# Minibinder variants against a Sporolactobacillus YdhG-like protein

The target was the YdhG-like domain-containing protein from Sporolactobacillus.

Target sequence: METVSELLQRLEYLQHFNREERIWMGTMVSFMRRHLPNWQETTFCCMPAYRNGHHYIAFYASRGSFAFYINDSGEWLHLKEQLSHAAFGKRSVRVPLENTAVIPVFFDACRSVSRRVNRIKKRAQSTNFLKNDSVAKKLLR

Starting binder sequence: SEEEMEKRFKEASKGDSEESLAQVAQLFIEFLLRGRIPPDILKKASSYLKRLEKEKSFSPEIKKLIRLMKKLVRQKQ

Predicted structure:
């Protein structure tokens, strides 16, 4: 069950959207929280934004379209290949809200970035754990 | 199903705790995400939130959640 803080944040984002916009934004926010819970959720220009180190993902539904922003070059290029008919900006892609069939494409992009970031963190954590374990044992004397 | 969601909403809205509010809020969000809120659910939400306003002091965050939900219920009526 979501916390009061999480519920408040979701309602604050949803209050400004029409029905289709709420469905897309709610679906994407729910996915990010469930599958990328270690990413820092924030707000950028009224968009939900998710940050993990230098990586960010952001999205916004407005005026009949859903805009998705990602700064990972590899995943952005992969999106261009999968959604060749969509409108692309510099690091963004925009699709019509009626095209719900592409939502899993955005899910997969988020998962892919998260997996790579997690692998990098696991390597760093293993190194830091060994150091911290030595310090912890010294302190428990 | 929508029928199950309505049943769960009715049960949760009988409570007066922070936990009952979290359940009601979660179900209300699910109705919003579907793009349709049955009129009887809006009526129950309004009554529930009015009742919670009369309860003893909630935290500022809980009071904010109650106020936002009331705003949204009014907008959908």
């Amino acid at each position: 069950m979501e916390t009061v803080s999480e519920l408040l944040q979701r309602l604050e984002y949803l209050q400004h959207f029409n029905r289709e916009e709420r469905i897309w934004m709610g679906t994407m926010v729910s996915f990010m929280r469930r599958h990328l819970p270690n990413w820092q959720e924030t707000t950028f220009c009224c968009m939900p934004a998710y940050r993990n180190g230098h990586h960010y993902i952001a999205f916004y539904a407005s005026r009949g379209s859903f805009a998705f922003y990602i700064n990972d070059s590899g995943e952005w290029l992969h999106l261009k290949e999968q959604l060749s008919h969509a409108a692309f900006g510099k690091r963004s892609v925009r699709v019509p809200l009626e095209n719900t069939a592409v939502i899993p494409v955005f899910f997969d992009a988020c998962r892919s970035v998260s997996r790579r970031v997690n692998r990098i963190k696991k390597r760093a954590q293993s190194t830091n754990f060994l150091k911290n374990d030595s310090v912890a044992k010294k302190l428990l004397r | 199903s929508e029928e199950e969601m309505e049943k769960r909403f009715k049960e949760a809205s009988k409570g007066d705790s922070e936990e009952s509010l979290a359940q009601v809020a979660q179900l209300f969000i699910e109705f919003l995400l579907r793009g349709r809120i049955p009129p009887d659910i809006l009526k129950k939400a309004s009554s529930y939130l009015k009742r919670l306003e009369k309860e003893k002091s909630f935290s500022p965050e809980i009071k904010k959640l109650i106020r936002l939900m009331k705003k949204l219920v009014r907008q959908k009526q």

None of these binders was made or assayed; all structures and binding outcomes are predictions.

## Trial 1: I62A

I62A came out ahead of the starting design in the prediction and became the parent sequence. Ile62, in binder helix 4, had rested against target Val4, which alanine only grazed. Binder Leu65 gained contact with target Leu7, while Glu61 lost its packing against target Val4 and Ser5, and Lys64 lost its salt bridge to target Glu12. Removing a β-branched side chain may have let the helix settle differently, but the contacts did not clearly explain the gain.

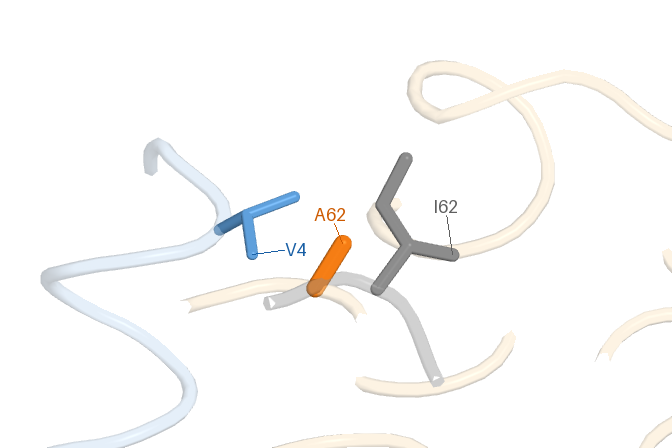
I62A beside target Val4, with the old side chain in gray, the new one in orange and the target residue in blue. Throughout, dashed lines are the polar contacts of just the one model drawn; the text counts only contacts that most of the models share.

## Trial 2: Q26S

Q26S finished about level with the parent sequence in the prediction and was not kept. Gln26, in binder helix 2, had only brushed target Met1, Glu2 and Leu7, and serine stayed in faint contact with the last two. Shortening this polar side chain apparently gave up little.

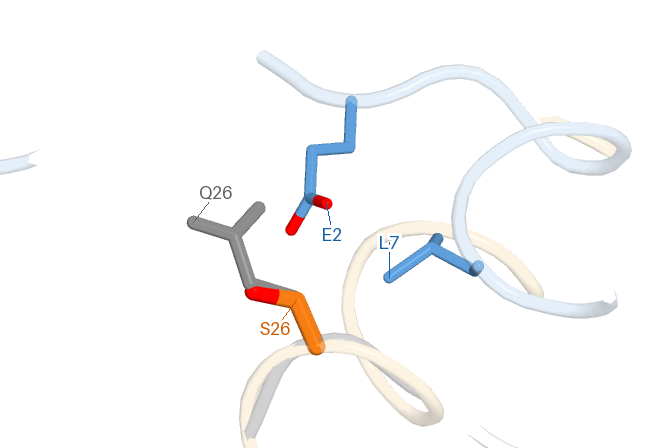
Q26S near target Glu2 and Leu7, with the old binder overlaid on the new pose.

## Trial 3: K64I

K64I gave a poorer predicted binder, so the parent sequence stood. Lysine and isoleucine at this helix 4 position both lay against target Leu8, leaving the loss unexplained by packing. One possibility is that a flexible, positive side chain better suited the neighborhood of target Glu12, its salt-bridge partner in the starting design.

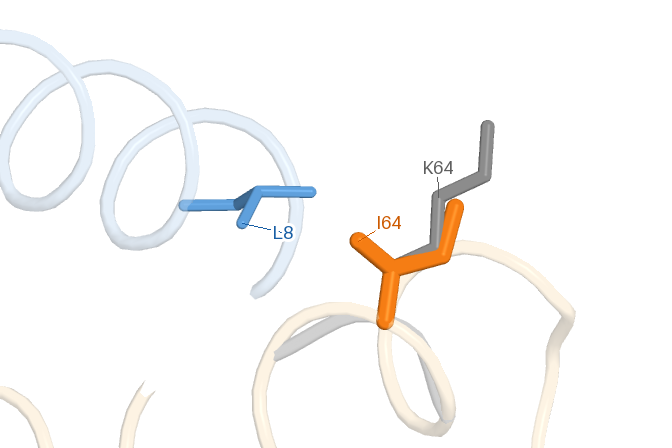
K64I and target Leu8, with the old binder superimposed on the new pose.

## Trial 4: K71D

With K71D, predicted binding was essentially unchanged, and lysine was retained. Lys71 in binder helix 4 had only skimmed target Gln15, and aspartate made no lasting contact with the target. The position seemed too peripheral for even a charge reversal to matter.

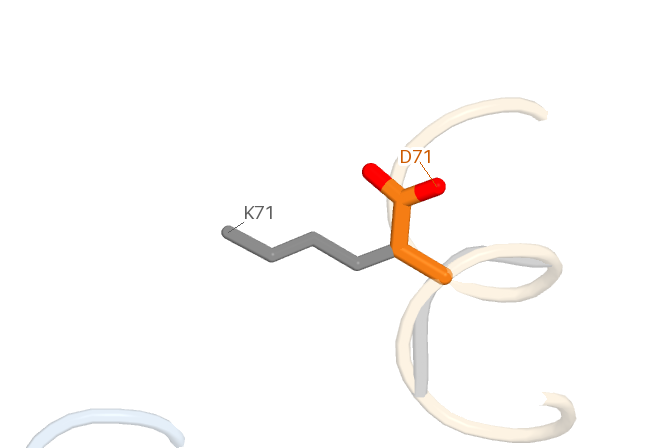
K71D, with no target residue near enough to be drawn.

## Trial 5: Q26E/D40E/S47T

The triple mutation Q26E/D40E/S47T roughly tied with the parent sequence in the prediction and was set aside. Binder Glu26 leaned on target Leu7 more firmly than glutamine had, but brought a negative charge close to target Glu2, so the two effects may have canceled. Positions 40 and 47, in binder helix 3, had no stable target contact before or after. Elsewhere, binder Leu68 picked up target Gln15.

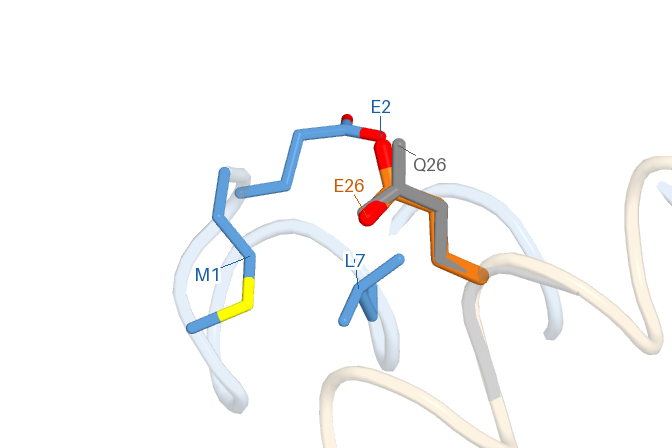
Q26E with target Met1, Glu2 and Leu7.

## Trial 6: L33D

L33D came out neither ahead nor behind in the prediction, and the parent sequence kept its leucine. Leu33 in binder helix 2 had packed against target Leu14 and Arg22, whereas aspartate only grazed these and Arg10. Binder Leu32 gained contact with target Leu14, and binder Glu61 hydrogen-bonded to target Ser5. These gains, along with the nearby arginines, may have offset the exchange of a hydrophobic group for an acid.

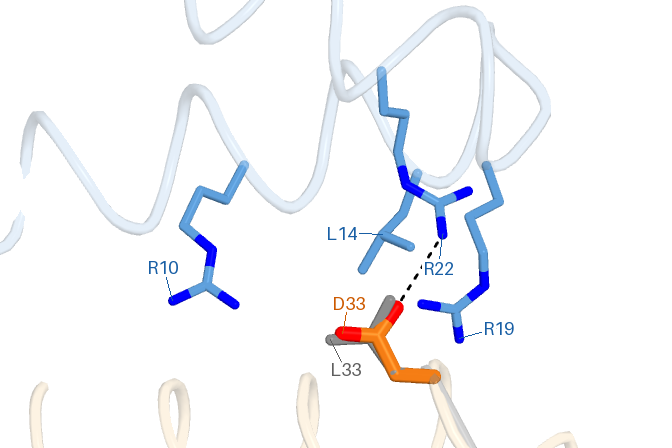
L33D among target Arg10, Leu14, Arg19 and Arg22.

## Trial 7: E30A/L33T/E61D

E30A/L33T/E61D was about as good a predicted binder as the parent sequence and was not carried forward. In binder helix 2, neither residue at position 30 held a target contact, and Thr33 kept only a trace of leucine's packing, at target Leu14. In helix 4, Asp61 hydrogen-bonded to target Ser5 and sat against Ser5 and Leu8, which glutamate had merely brushed. A gain on one helix could have balanced a loss on the other.

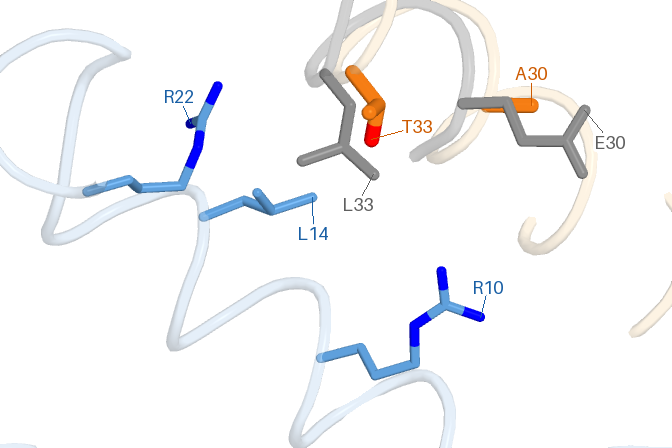
L33T and E30A with target Arg10, Leu14 and Arg22.

## Trial 8: E18Y

E18Y made no appreciable difference to predicted binding and was dropped. Tyrosine at this helix 2 position hardly reached target Val4, just like the glutamate before it, so the ring apparently found little surface to cover. Binder Glu61 again gained a hydrogen bond to target Ser5, without evident benefit.

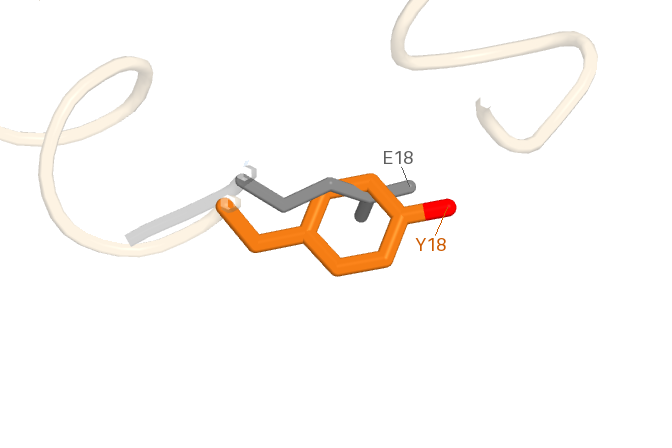
E18Y, with no target residue within drawing distance.

## Trial 9: L65V

The prediction put L65V on a par with the parent sequence, which stayed in place. Leu65 in binder helix 4 had spanned target Leu7 and Leu8, while the shorter valine held only Leu8. Binder Met69 replaced Leu72 against target Leu11, and binder Leu68 gained target Gln15. The surrounding side chains seemed able to accommodate a smaller hydrophobic residue.

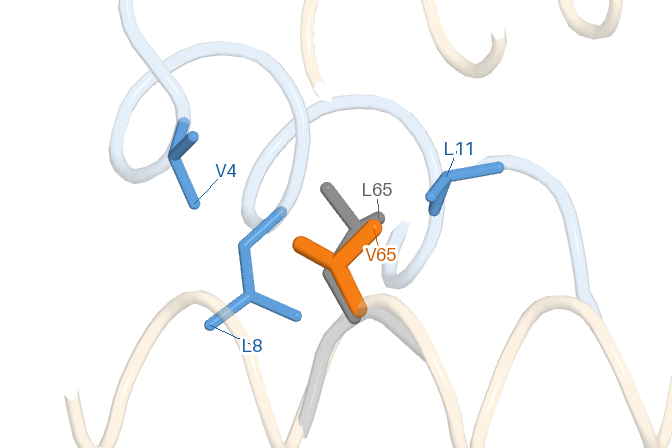
L65V facing target Val4, Leu8 and Leu11.

## Trial 10: I29W

I29W came out behind in the prediction and was discarded. Ile29, in binder helix 2, had nestled against target Arg10 and Leu11. The tryptophan variant could not be placed reliably on the target, so its contacts were unknown. The indole ring was plausibly too bulky for the space that isoleucine had filled.

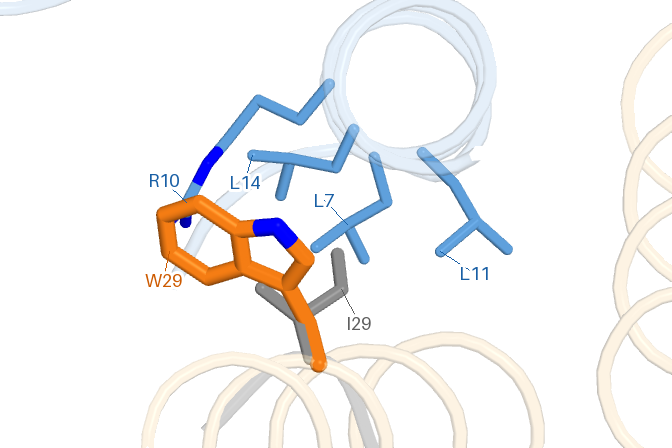
I29W overlaid on the earlier design's pose, with target Leu7, Arg10, Leu11 and Leu14.

## Trial 11: A22M

A22M left predicted binding about where it was, and alanine was retained. Ala22 in binder helix 2 had touched target Met1, whereas methionine lay along target Thr3, Val4 and Leu7. Binder Glu61 also engaged target Ser5, and binder Met69 met target Leu11. There was evidently room for a longer side chain, though the contacts did not show why the extra packing brought no gain.

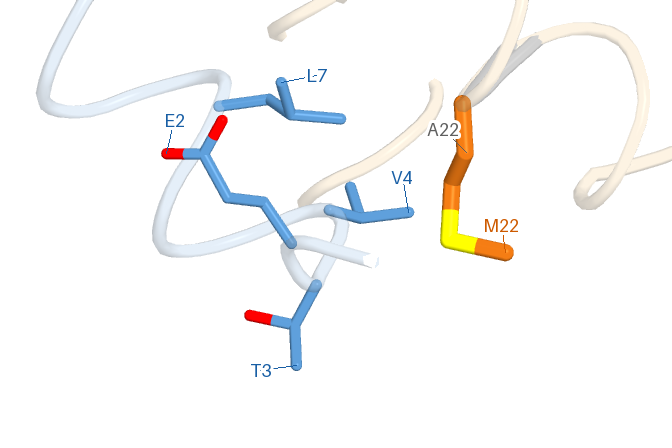
A22M alongside target Glu2, Thr3, Val4 and Leu7.

## Trial 12: I29L

I29L yielded a predicted binder comparable to the parent sequence and was not adopted. Leucine preserved isoleucine's contacts with target Arg10 and Leu11, and binder Leu65 gained target Val4. Set beside the tryptophan result, this suggested that size mattered more than branching at this helix 2 position.

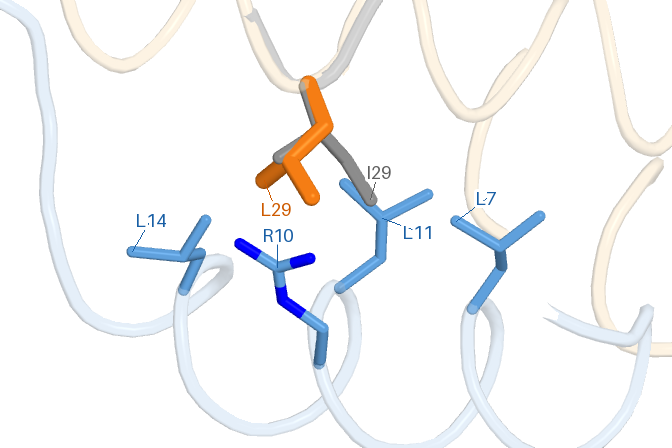
I29L surrounded by target Leu7, Arg10, Leu11 and Leu14.

## Trial 13: E61D/A62F/L72F

E61D/A62F/L72F produced a better predicted binder and became the parent sequence. All three mutations lay in binder helix 4. Asp61 settled against target Val4 and Leu8, and Phe62 against Val4, where the old residues had made only glancing contact. Phe72 kept leucine's contacts with target Leu11 and Gln15 and extended to Leu14.

Salt bridges also formed from binder Glu30 to target Arg10 and from binder Lys64 to target Glu12, and binder Leu32 reached target Leu14. The aromatic rings may have covered the hydrophobic face of the target helix more fully, but the trial could not credit any single mutation.

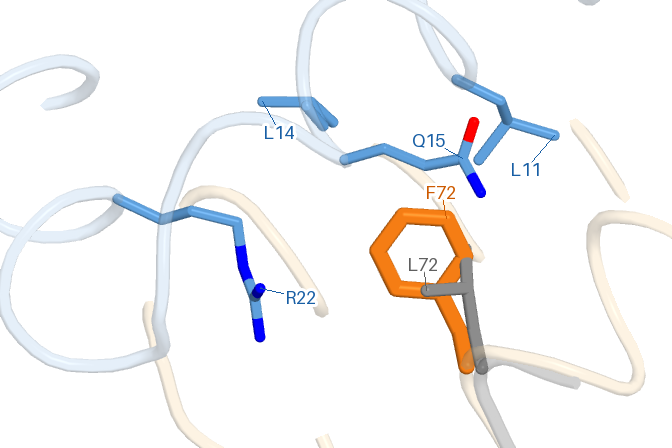
L72F with target Leu11, Leu14, Gln15 and Arg22.

## Trial 14: D61E

The reversion D61E came out about even with the new parent sequence in the prediction, so aspartate stayed. Both acids rested against target Val4 and Leu8, and the extra methylene group changed little. This implied that the preceding gain owed more to one or both phenylalanines than to binder Asp61.

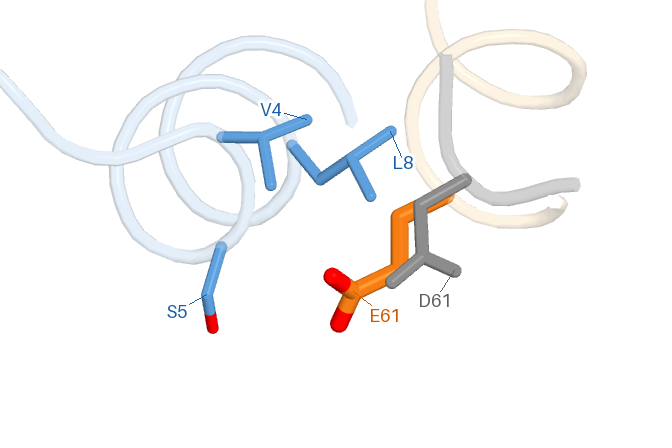
D61E next to target Val4, Ser5 and Leu8.

## Trial 15: G35Q

G35Q was neither a better nor a poorer predicted binder, and it was not kept. Gly35, in the loop after binder helix 2, had made a backbone hydrogen bond to target Arg19. Glutamine preserved it and added packing against target Ile23. Binder Arg34 gained a backbone hydrogen bond to the same arginine and binder Phe72 reached target Arg22, while binder Leu32 left target Leu14. Reaching Ile23 was apparently not enough to help.

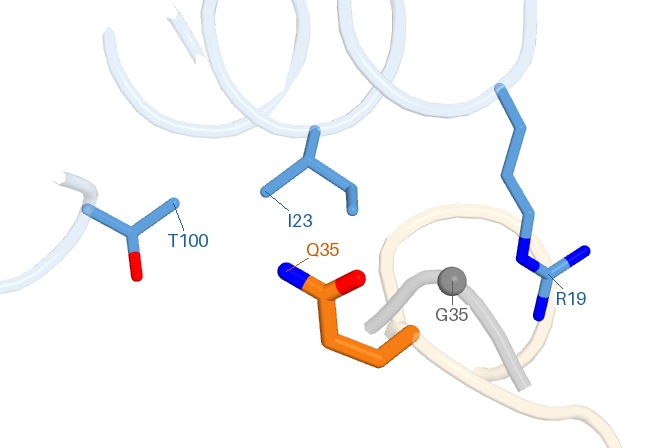
G35Q near target Arg19, Ile23 and Thr100.

## Trial 16: L65K

L65K fell behind the parent sequence in the prediction and was rejected. Leu65 in binder helix 4 had covered target Val4, Leu7 and Leu8; lysine held only Val4, and the binder shifted on the target. Binder Leu21, Gln26 and Phe28 found new packing, but Glu30 lost its salt bridge to target Arg10, Gly35 its hydrogen bond to target Arg19, and Asp61 its contact with target Val4. Since valine had been tolerated here, the likely problem was placing a charge in a hydrophobic patch.

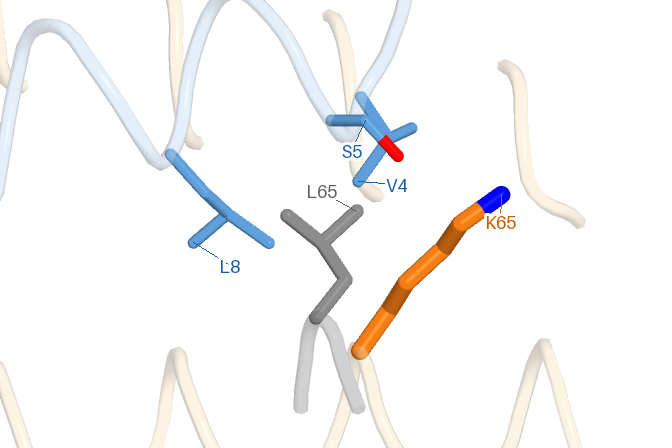
L65K with target Val4, Ser5 and Leu8, the old binder being overlaid on the new pose.

## Trial 17: G35K

G35K came out far ahead in the prediction and became the parent sequence. Lysine retained the binder loop's backbone hydrogen bond to target Arg19, stretched across target Ile23 and Thr100, and hydrogen-bonded to Thr100. Binder Leu33 gained target Gly26 and binder Phe72 gained target Arg22, while binder Leu32 lost target Leu14.

Glutamine had also reached Ile23, so the advantage probably came from engaging Thr100, from the positive charge, or from both. Target Glu98 lay nearby and might have favored that charge, although no salt bridge was seen.

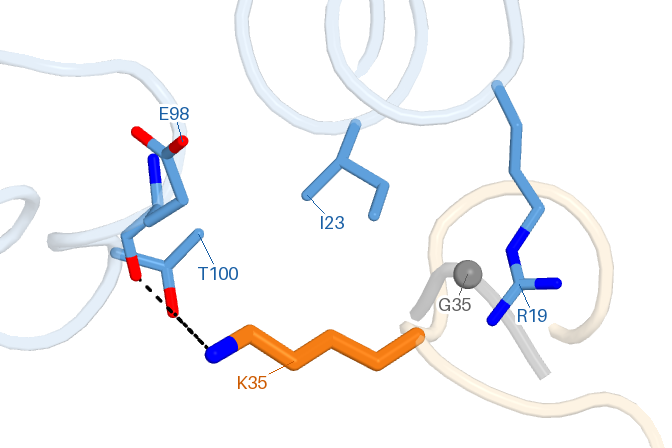
G35K with target Arg19, Ile23, Glu98 and Thr100.

## Trial 18: L33N/K35G/F62A

L33N/K35G/F62A was a much poorer predicted binder, and the parent sequence was retained. Binder Asn33 stayed against target Gly26 but gave up Leu14. Binder Gly35 kept only the backbone hydrogen bond to target Arg19, and binder Ala62 scarcely reached target Val4. The salt bridges to target Arg10 and Glu12 disappeared, although binder Asp61 gained a hydrogen bond to target Ser5 and binder Met69 met target Leu11. Given trial 17, removing Lys35 probably accounted for much of the drop, but the three effects were not separated.

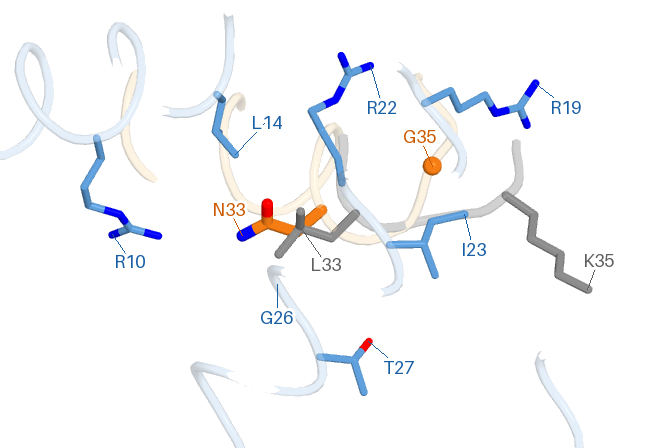
L33N and K35G with target Arg10, Leu14, Arg19, Arg22, Ile23, Gly26 and Thr27.

## Trial 19: F72E

F72E landed far behind the parent sequence in the prediction and was not kept. Phe72 in binder helix 4 had lain against target Leu11, Leu14, Gln15 and Arg22. Glutamate replaced all of that packing with a hydrogen bond to Gln15, and binder Lys35 slipped off target Ile23. A carboxylate was presumably a poor substitute for a broad nonpolar ring beside the target's leucines.

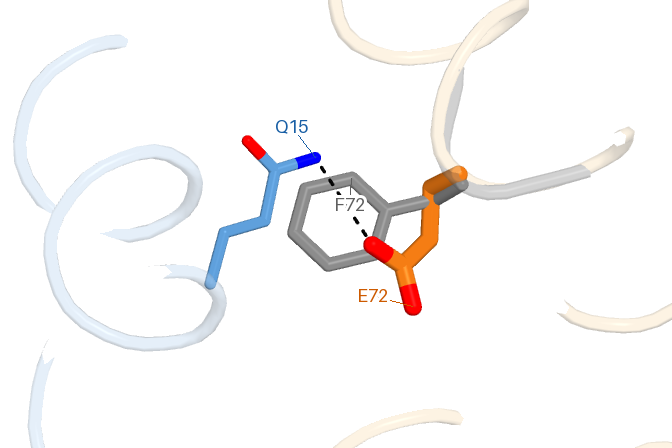
F72E and target Gln15, with the old binder superimposed on the new pose.

## The final design

The best design was the parent sequence from trial 17, a far better predicted binder than the start, with a confidently modeled interface. Relative to the starting sequence it carried G35K/E61D/I62F/L72F.

Final binder sequence: SEEEMEKRFKEASKGDSEESLAQVAQLFIEFLLRKRIPPDILKKASSYLKRLEKEKSFSPDFKKLIRLMKKFVRQKQ

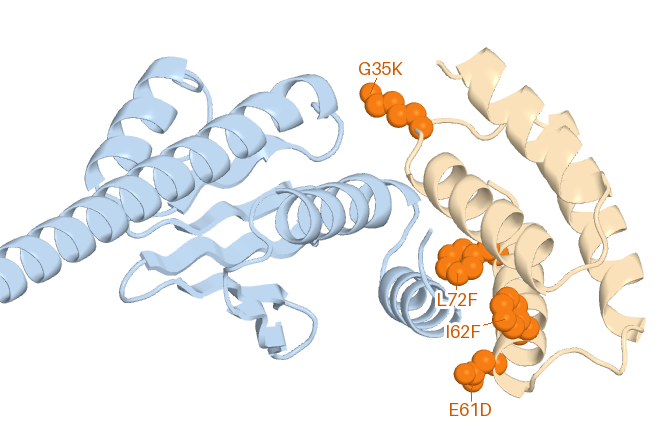
The whole final complex, with the target in pale blue, the binder in pale orange and the side chains that differ from the start as orange spheres.

## What this target wants from a binder

The predictions favored a hydrophobic face on binder helices 2 and 4, covering target Val4, Leu7, Leu8, Leu11 and Leu14. On the binder, that meant isoleucine or leucine at position 29, leucine or valine at 65, and a large nonpolar residue such as phenylalanine at 72. Binder Leu68 also belonged to this face but was never varied. Position 62 followed no simple size rule: alanine came out ahead of isoleucine, and phenylalanine was assessed only alongside other mutations.

Around that face, the clearest predicted preference was for lysine at binder position 35, reaching target Ile23 and Thr100 while keeping the backbone hydrogen bond to Arg19. Lysine was also preferred to isoleucine at binder position 64, near target Glu12, and binder Glu30 paired with target Arg10 in the final model. Binder positions 18, 22, 26, 33, 61 and 71 tolerated the single mutations tried without gaining from them.

The predictions disfavored tryptophan at binder position 29, isoleucine at 64, and charged residues in the hydrophobic face, namely lysine at 65 and especially glutamate at 72.